# Designing a minibinder for a DUF393 domain-containing protein

The target is a DUF393 domain-containing protein from Janibacter melonis.

Target sequence: MTPVLVYDGDCGMCTRAASLVSRRLRPSADTYDVEPSQALDLEALGLTTHQCEEALQWVGADGQVSSAQDAVARMLLASRSVVRPAGAALLLPGVNPLAGVVYRWVARNRHLFPGGTAACQLPPTP

Starting binder sequence: MSAEEMKKELKRLLKLAKKYPDETREKAYKVQYEHHKAKRAGKLSKAQAKEIADMAFDVLEEIHN

Here is the predicted structure of the unmutated complex.
Amino acid sequence: MTPVLVYDGDCGMCTRAASLVSRRLRPSADTYDVEPSQALDLEALGLTTHQCEEALQWVGADGQVSSAQDAVARMLLASRSVVRPAGAALLLPGVNPLAGVVYRWVARNRHLFPGGTAACQLPPTP
Amino acid sequence: MSAEEMKKELKRLLKLAKKYPDETREKAYKVQYEHHKAKRAGKLSKAQAKEIADMAFDVLEEIHN
Repeated sequence: MTPVLVYDGDCGMCTRAASLVSRRLRPSADTYDVEPSQALDLEALGLTTHQCEEALQWVGADGQVSSAQDAVARMLLASRSVVRPAGAALLLPGVNPLAGVVYRWVARNRHLFPGGTAACQLPPTP
Repeated sequence: MSAEEMKKELKRLLKLAKKYPDETREKAYKVQYEHHKAKRAGKLSKAQAKEIADMAFDVLEEIHN
């Protein structure tokens, strides 16, 4: 199946990040879908509404679900070649737990980001 | 829903996004659901699928602007 990146459409920061991914990072519109959780049949994907509200989700070609920083990593690995090393780096044993802490802090404190700092949801470069 | 109908609806929603953000969001999700279904069914060209996806993002970003 075609992989899908599932984001929270009710979150402005998440939507801006998803738009950037969809328009700039995908090699083509066929490579993977970028869809808001609110526009999908989540049960068919093996997801719950709560999962999608808590974190970004990636459903791979085999139907495996990755969340949060793991979803970011898988998305980057499926993207244009220039960002794939960043995806691989996010899966390193030391980096992945740190990225998870940062991800959860950002998600918990999204109201603390004045001026639309959607960059916190973007790939780590630049 | 046809590709032209999806585009027409998204253009209408873009104009309403700031005044009626919650209603616009719900309607945009319905168009995105139809777009996803049509794309997976092979009813949309690559260009149409991309154009409609970009327009949907324009609507959602306008709501959150």

All structures here are computer models, and every effect on binding is predicted from them rather than measured.

## Step 1: K39V

Lys39, on binder helix 2, forms salt bridges with the target's Asp33 and Glu35 but lies near its positively charged Arg26. What happens with an uncharged valine here?

Prediction: Binding weakens, and the starting design remains the parent sequence. Val39 only grazes target Ala29 and Asp30. Losing the salt bridges probably costs more than removing the repulsion saves.

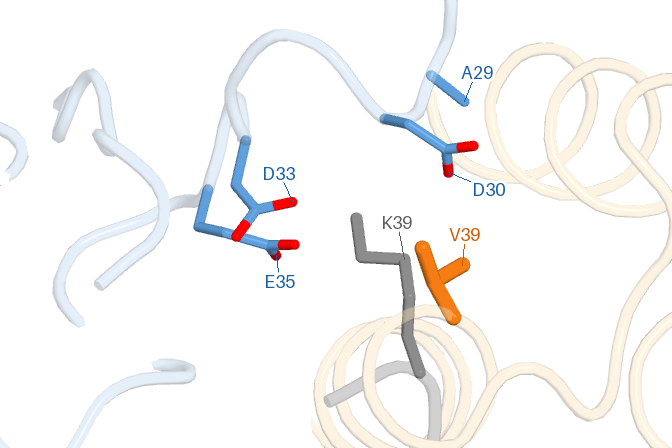
K39V, with the old side chain in gray, the new one in orange, and target Ala29, Asp30, Asp33 and Glu35 in blue. Each close-up shows one of several predicted models, with close polar atoms joined by dashes; the text counts only contacts that most of the models share.

## Step 2: R25Y and L60F

The binder's Arg25, on helix 2, makes a salt bridge to target Asp10, while Leu60, on helix 3, rests against target Thr15. How do aromatic rings fare at both positions?

Prediction: This variant binds more weakly and is set aside. Tyr25 contacts target Pro124 in place of Asp10, while Phe60 stays against Thr15. The lost charge pair is a plausible cause, though either mutation could contribute.

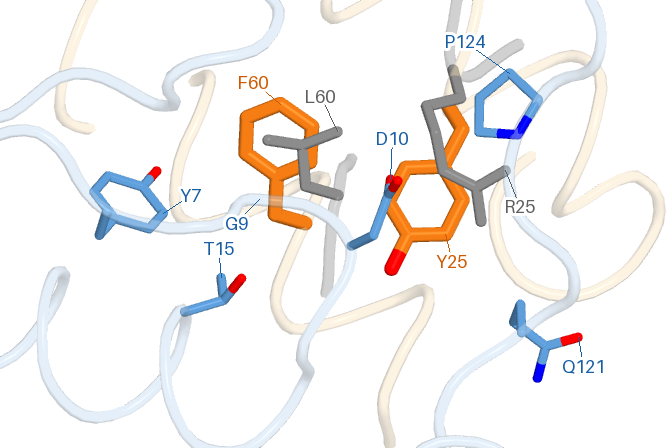
R25Y and L60F, with target Asp10, Thr15 and Pro124.

## Step 3: R25Q and Y29F

A turn along from Arg25, binder Tyr29 lies against target Gly9, Pro36 and Gln38 and hydrogen-bonds to Gly9 and Asp10. What if it loses its hydroxyl while Arg25, also an Asp10 partner, becomes glutamine?

Prediction: Binding is about the same, so the parent sequence stays. Gln25 hydrogen-bonds to Asp10, and Phe29 keeps the ring's packing. The salt bridge and hydroxyl seem dispensable in this combination.

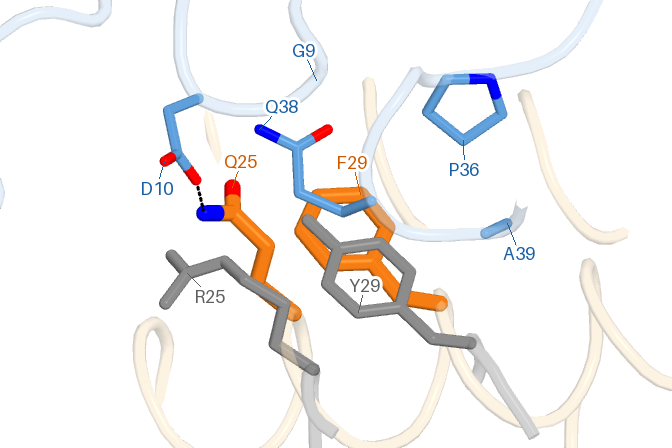
R25Q and Y29F near target Gly9, Asp10, Pro36 and Gln38.

## Step 4: F57K

Phe57, on binder helix 3, nestles among the target's Tyr7, Ala18, Ser19, Ser22 and Val34. What does a lysine do in its place?

Prediction: The mutation destabilizes the complex and is dropped. Lys57 touches Ser22 and Val34 and hydrogen-bonds to the latter's backbone, but leaves Tyr7, Ala18 and Ser19. A slender, charged chain probably covers this patch less well than a broad nonpolar ring.

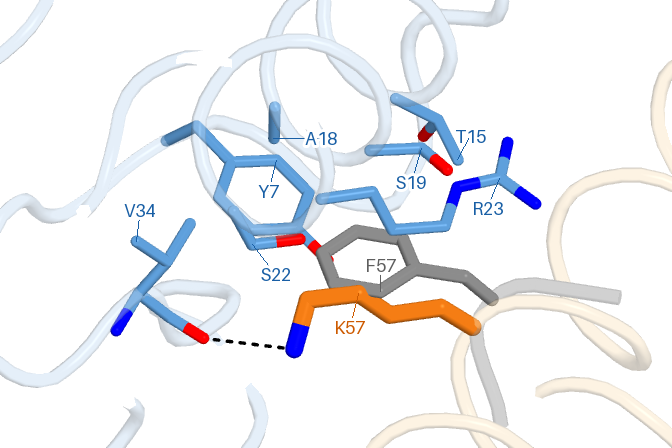
F57K among target Tyr7, Ala18, Ser19, Ser22 and Val34.

## Step 5: H36R and H64Y

His36, on binder helix 2, touches target Glu35 and Leu40. His64, at the end of binder helix 3, meets target Asp10, Gly12 and Thr15 and hydrogen-bonds to the Gly9 backbone. What follows from replacing both histidines?

Prediction: The design binds much more tightly and becomes the parent sequence. Arg36 keeps the old contacts and adds a salt bridge to target Asp33. Tyr64 preserves the histidine's contacts with a larger ring. Both may help, but this step cannot separate their shares.

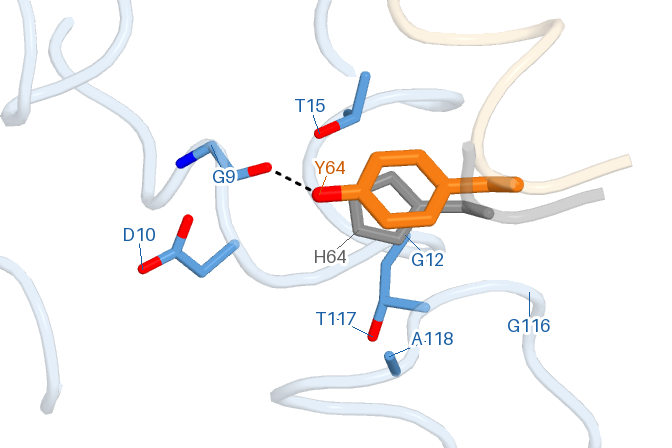
H64Y beside target Gly9, Asp10, Gly12 and Thr15.

## Step 6: R25Y and R40Y

Binder Arg25 still pairs with target Asp10, whereas Arg40, farther along helix 2, only brushes target Thr2 and Asp33. What if both arginines become tyrosines?

Prediction: Binding weakens sharply, and neither mutation is kept. Tyr25 touches Asp10 without a salt bridge, and Tyr40 hydrogen-bonds to Asp33. Removing positive charge beside these aspartates is a likely cause.

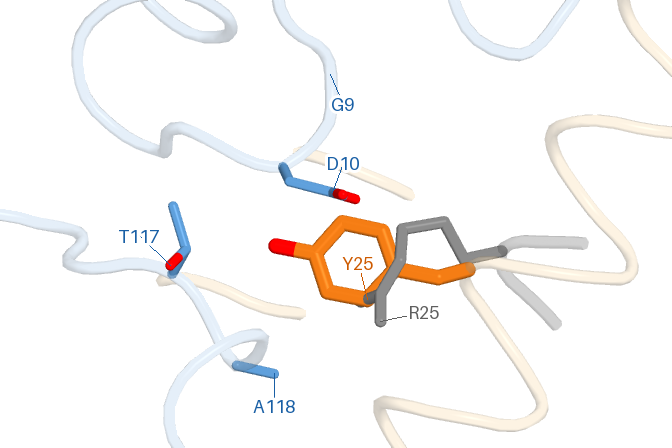
R25Y beside target Gly9 and Asp10.

## Step 7: K39W

In the parent sequence, Lys39 pairs with target Asp33 and hydrogen-bonds to the Ala29 backbone, still near Arg26. How does a bulky tryptophan compare?

Prediction: It greatly destabilizes the complex, so lysine stays. Trp39 leans on target Ala29 and Asp30 without the lysine's polar bonds, and binder Tyr29 loses its hydrogen bonds to target Asp10. As with valine, a hydrophobic side chain seems a poor exchange for the charge.

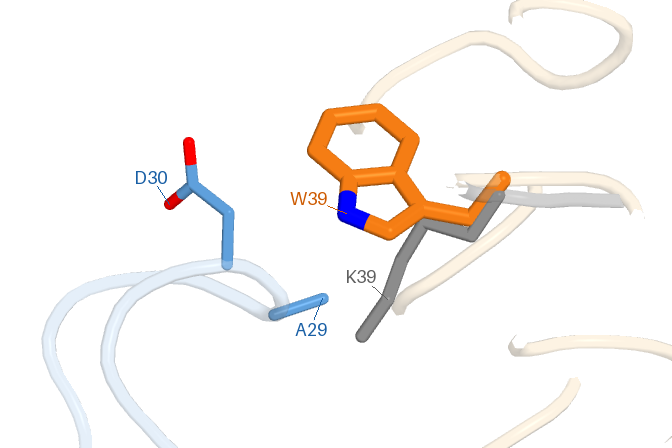
K39W near target Ala29 and Asp30, with the old binder superimposed on the new pose.

## Step 8: Q32F

Gln32, on binder helix 2, sits against target Pro36. What comes of trading its amide for a phenyl ring?

Prediction: The mutation strengthens binding and joins the parent sequence. Phe32 meets the same proline, and binder Phe57 picks up contact with target Val34. Aromatic faces stack well against proline rings, which may explain the gain.

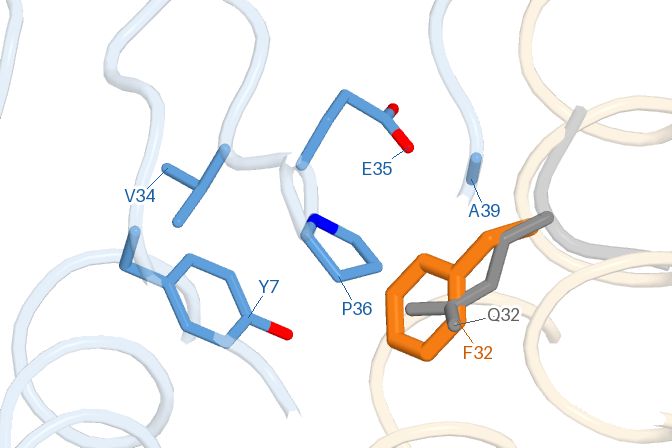
Q32F with target Pro36 and nearby Val34, Glu35 and Ala39.

## Step 9: Y64F

Binder Tyr64 now hydrogen-bonds to the backbone of target Gly9 and Asp10 while lying against Asp10, Gly12 and Thr15. What is the effect of removing just its hydroxyl?

Prediction: The variant binds far more weakly, and tyrosine is retained. Phe64 keeps the packing and also touches target Cys11, but the hydrogen bonds are gone. This suggests that the hydroxyl anchors the helix end to the target's loop.

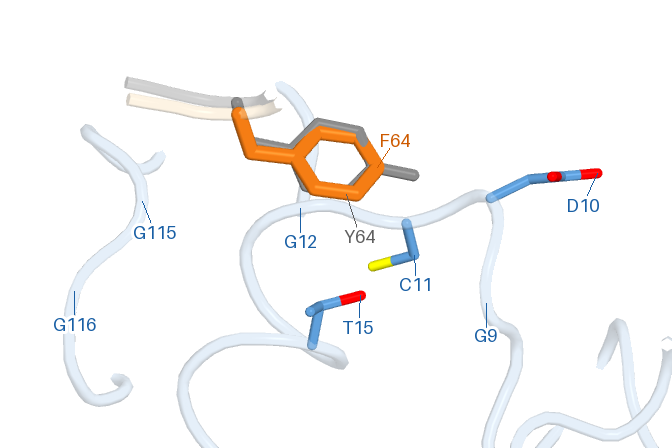
Y64F against target Gly9, Asp10, Cys11, Gly12 and Thr15.

## Step 10: A53N

Ala53, on binder helix 3, scarcely reaches target Ser22 and Arg26. What does the longer, polar asparagine do?

Prediction: Binding is essentially unchanged, and the parent sequence keeps alanine. Asn53 hydrogen-bonds to both target residues. Those bonds may only repay the cost of taking the polar groups away from water.

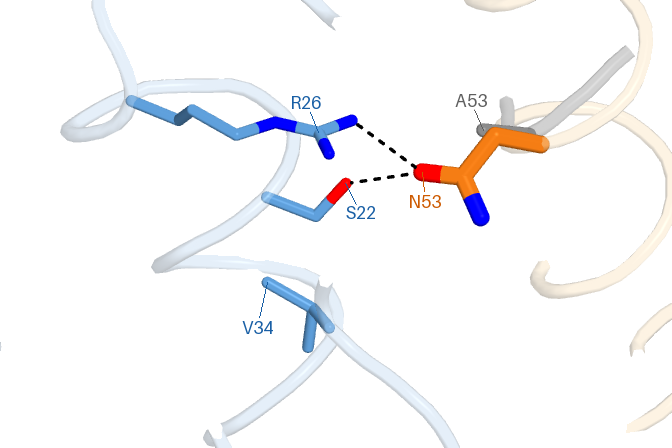
A53N with target Ser22, Arg26 and Val34.

## Step 11: F57M and Y64E

Binder Phe57 spans the target patch around Tyr7 and Val34, and binder Tyr64 holds the loop at target Gly9 and Asp10. How do methionine and glutamate serve in their places?

Prediction: Together they weaken binding greatly and are discarded. Met57 reaches target Tyr7, Ala18 and Ser19 but not Ser22 or Val34. Glu64 touches only target Gly12 and brings a negative charge near Asp10. Both sites probably suffer, in unknown proportions.

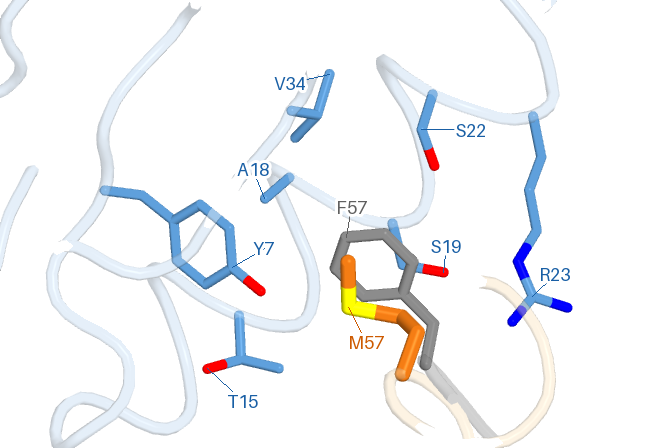
F57M among target Tyr7, Ala18, Ser19, Ser22 and Val34.

## Step 12: D58Y and Y64L

On binder helix 3, Asp58 forms a salt bridge with target Arg23, and Tyr64 bonds to the backbone of target Gly9 and Asp10. What if they become tyrosine and leucine?

Prediction: The complex is much less stable, so the parent sequence stands. Tyr58 finds no lasting partner. Leu64 touches target Gly12, Thr15 and Arg16 but cannot make the tyrosine's hydrogen bonds. A new salt bridge from binder Glu61 to Arg16 apparently fails to offset the losses.

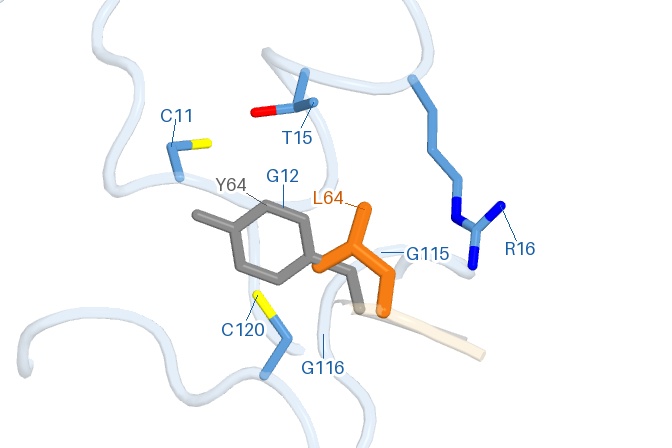
Y64L near target Gly12, Thr15 and Arg16.

## Step 13: F32G

The binder's Phe32 rests on target Pro36. What happens with no side chain there at all?

Prediction: Glycine weakens binding and is not adopted. Gly32 loses the proline contact and only skims target Ala39. That fits a useful role for the ring, although glycine may also loosen the helix.

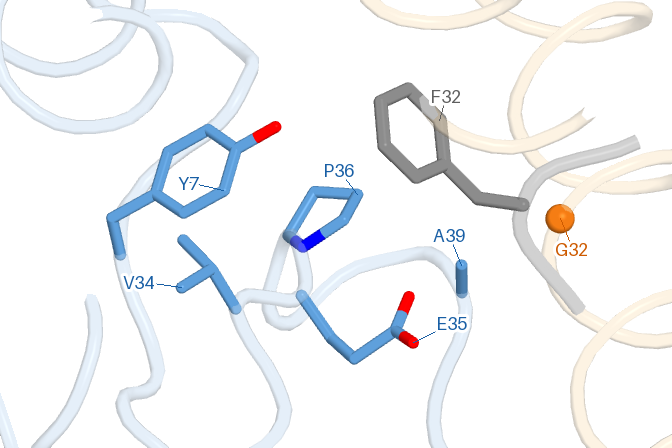
F32G opposite target Pro36 and Ala39.

## Step 14: Y29A

Binder Tyr29 covers target Gly9, Pro36 and Gln38 and hydrogen-bonds to Gly9 and Asp10. What does trimming it to alanine do?

Prediction: The design binds more weakly, and Tyr29 stays. Ala29 touches only target Gln38 and Ala39, while binder Arg36 switches its salt bridge from target Asp33 to Glu35. Since phenylalanine is tolerated alongside R25Q, the ring likely matters more than the hydroxyl here.

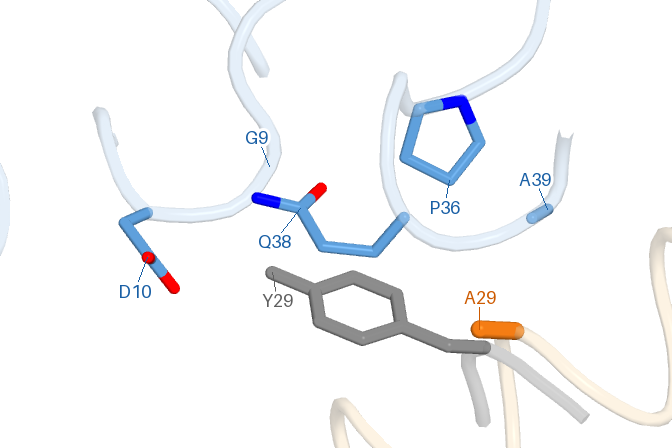
Y29A with target Gly9, Asp10, Pro36, Gln38 and Ala39.

## Step 15: A38S

Ala38, on binder helix 2, has no persistent contact with the target. What might a serine change?

Prediction: Binding strengthens, and A38S enters the parent sequence. Ser38 has no lasting target partner either, so the contacts do not explain the gain.

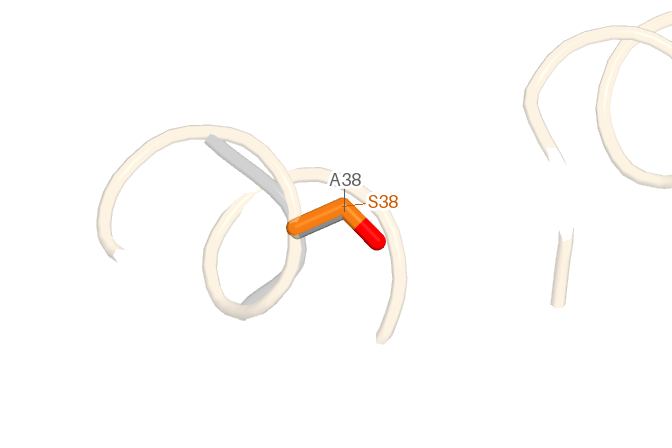
A38S on the binder, with no target residue near enough to be drawn.

## Step 16: Y33R

Tyr33, on binder helix 2, leans against target Ala39. How does arginine fare there?

Prediction: It destabilizes the complex and is left out. Arg33 keeps the Ala39 contact and adds a hydrogen bond to the backbone of target Gln38, so the contacts show no obvious loss. Perhaps a flexible, charged chain suits this nonpolar spot less well than a ring.

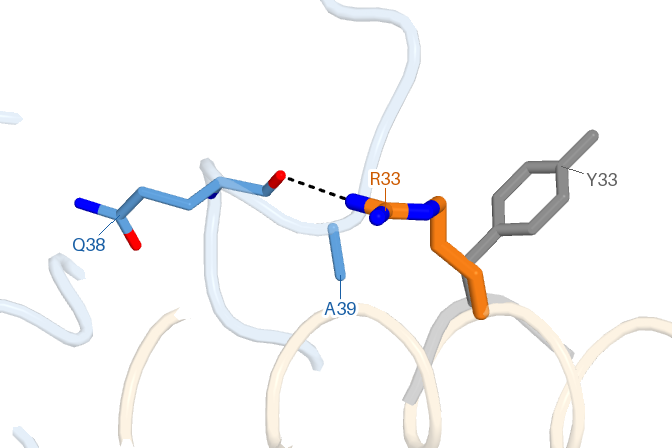
Y33R beside target Gln38 and Ala39.

## Step 17: A53I

Binder Ala53 lies just within reach of target Ser22 and Arg26. What if it grows into a hydrophobic isoleucine?

Prediction: Binding becomes far weaker, so alanine remains. Ile53 makes only glancing contact with target Ser22, Arg26, Val34 and Glu35. Because the similarly sized asparagine is tolerated, the trouble may be a branched, nonpolar group in mostly polar surroundings.

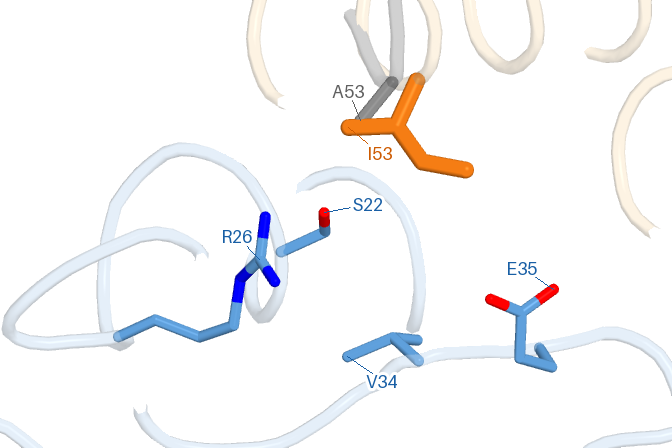
A53I facing target Ser22, Arg26, Val34 and Glu35.

## Step 18: Y64R

Binder Tyr64 lies along target Asp10, Cys11, Gly12 and Thr15, bonded to the backbone of Gly9 and Asp10. What does arginine, another hydrogen-bond donor, do here?

Prediction: The mutation weakens binding and is rejected. Arg64 settles on no target residue, despite the nearby aspartate. The loop seems to prefer a donor held in position by a rigid ring.

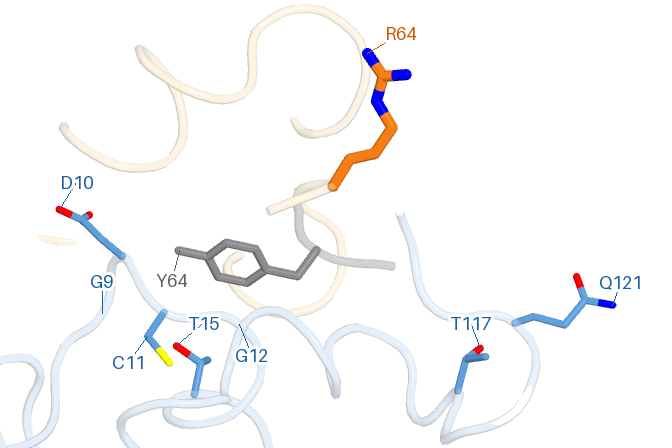
Y64R with target Gly9, Asp10, Cys11, Gly12 and Thr15.

## Step 19: F32W and L60T

The binder's Phe32 contacts target Pro36, and its Leu60 contacts target Thr15. What results from a larger ring at the first position and a small threonine at the second?

Prediction: The pair strongly destabilizes the complex and is not carried forward. Trp32 keeps Pro36, reaches target Ala39 and hydrogen-bonds to target Glu35, but Thr60 nearly loses Thr15. Binder Arg36 also gives up its packing against target Asp33 and Glu35. Crowding by tryptophan, loss of the leucine, or both could be responsible.

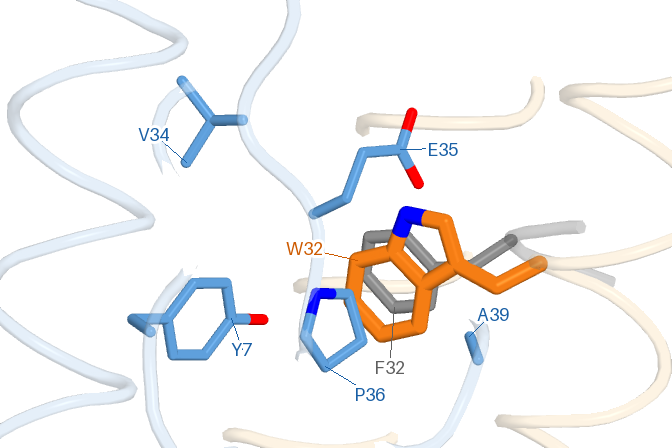
F32W beside target Glu35, Pro36 and Ala39.

## The design with Q32F, H36R, A38S and H64Y

The best design overall is the parent sequence reached in step 15. It is predicted to bind much more tightly than the starting binder, and its interface is modelled with confidence.

Final binder sequence: MSAEEMKKELKRLLKLAKKYPDETREKAYKVFYEHRKSKRAGKLSKAQAKEIADMAFDVLEEIYN

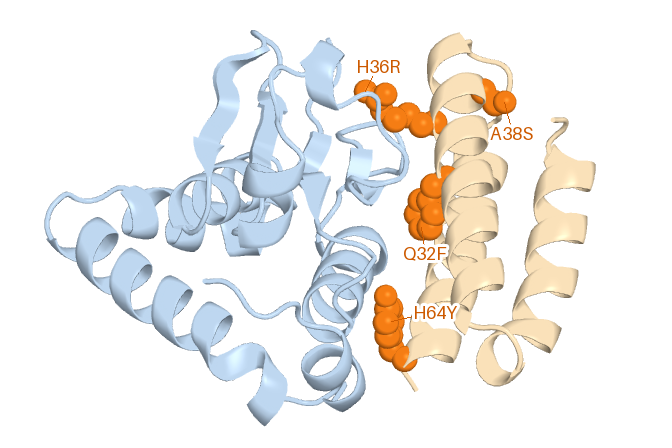
The whole final complex, with the target in pale blue, the binder in pale orange and the side chains changed from the start as orange spheres.

## What does this target want from a binder?

On binder helix 3, the predictions favor tyrosine at position 64, where the ring lies along a target loop and the hydroxyl reaches the backbone of Gly9 and Asp10. They also favor phenylalanine at 57, covering the patch around target Tyr7, Ala18 and Val34. The best design retains Leu60 against target Thr15, and Asp58 and Glu61 against target Arg23, though none of these is tested alone.

On helix 2, the predictions favor aromatic rings at positions 29, 32 and 33, over target Pro36, Gln38 and Ala39. Positive side chains at 36, 39 and 40 gather around target Asp33, with the clearest evidence for Lys39. Position 25 appears to need a polar partner for target Asp10, such as arginine or glutamine. Serine is preferred to alanine at 38, for no visible reason.

The predictions argue against hydrophobic replacements for binder Lys39, isoleucine at 53, and removing the rings at 29, 32, 33 or 57. An added hydrogen bond does not by itself improve predicted binding, as Asn53 and Arg33 show, yet every variant that gives up those of Tyr64 is predicted to bind more weakly.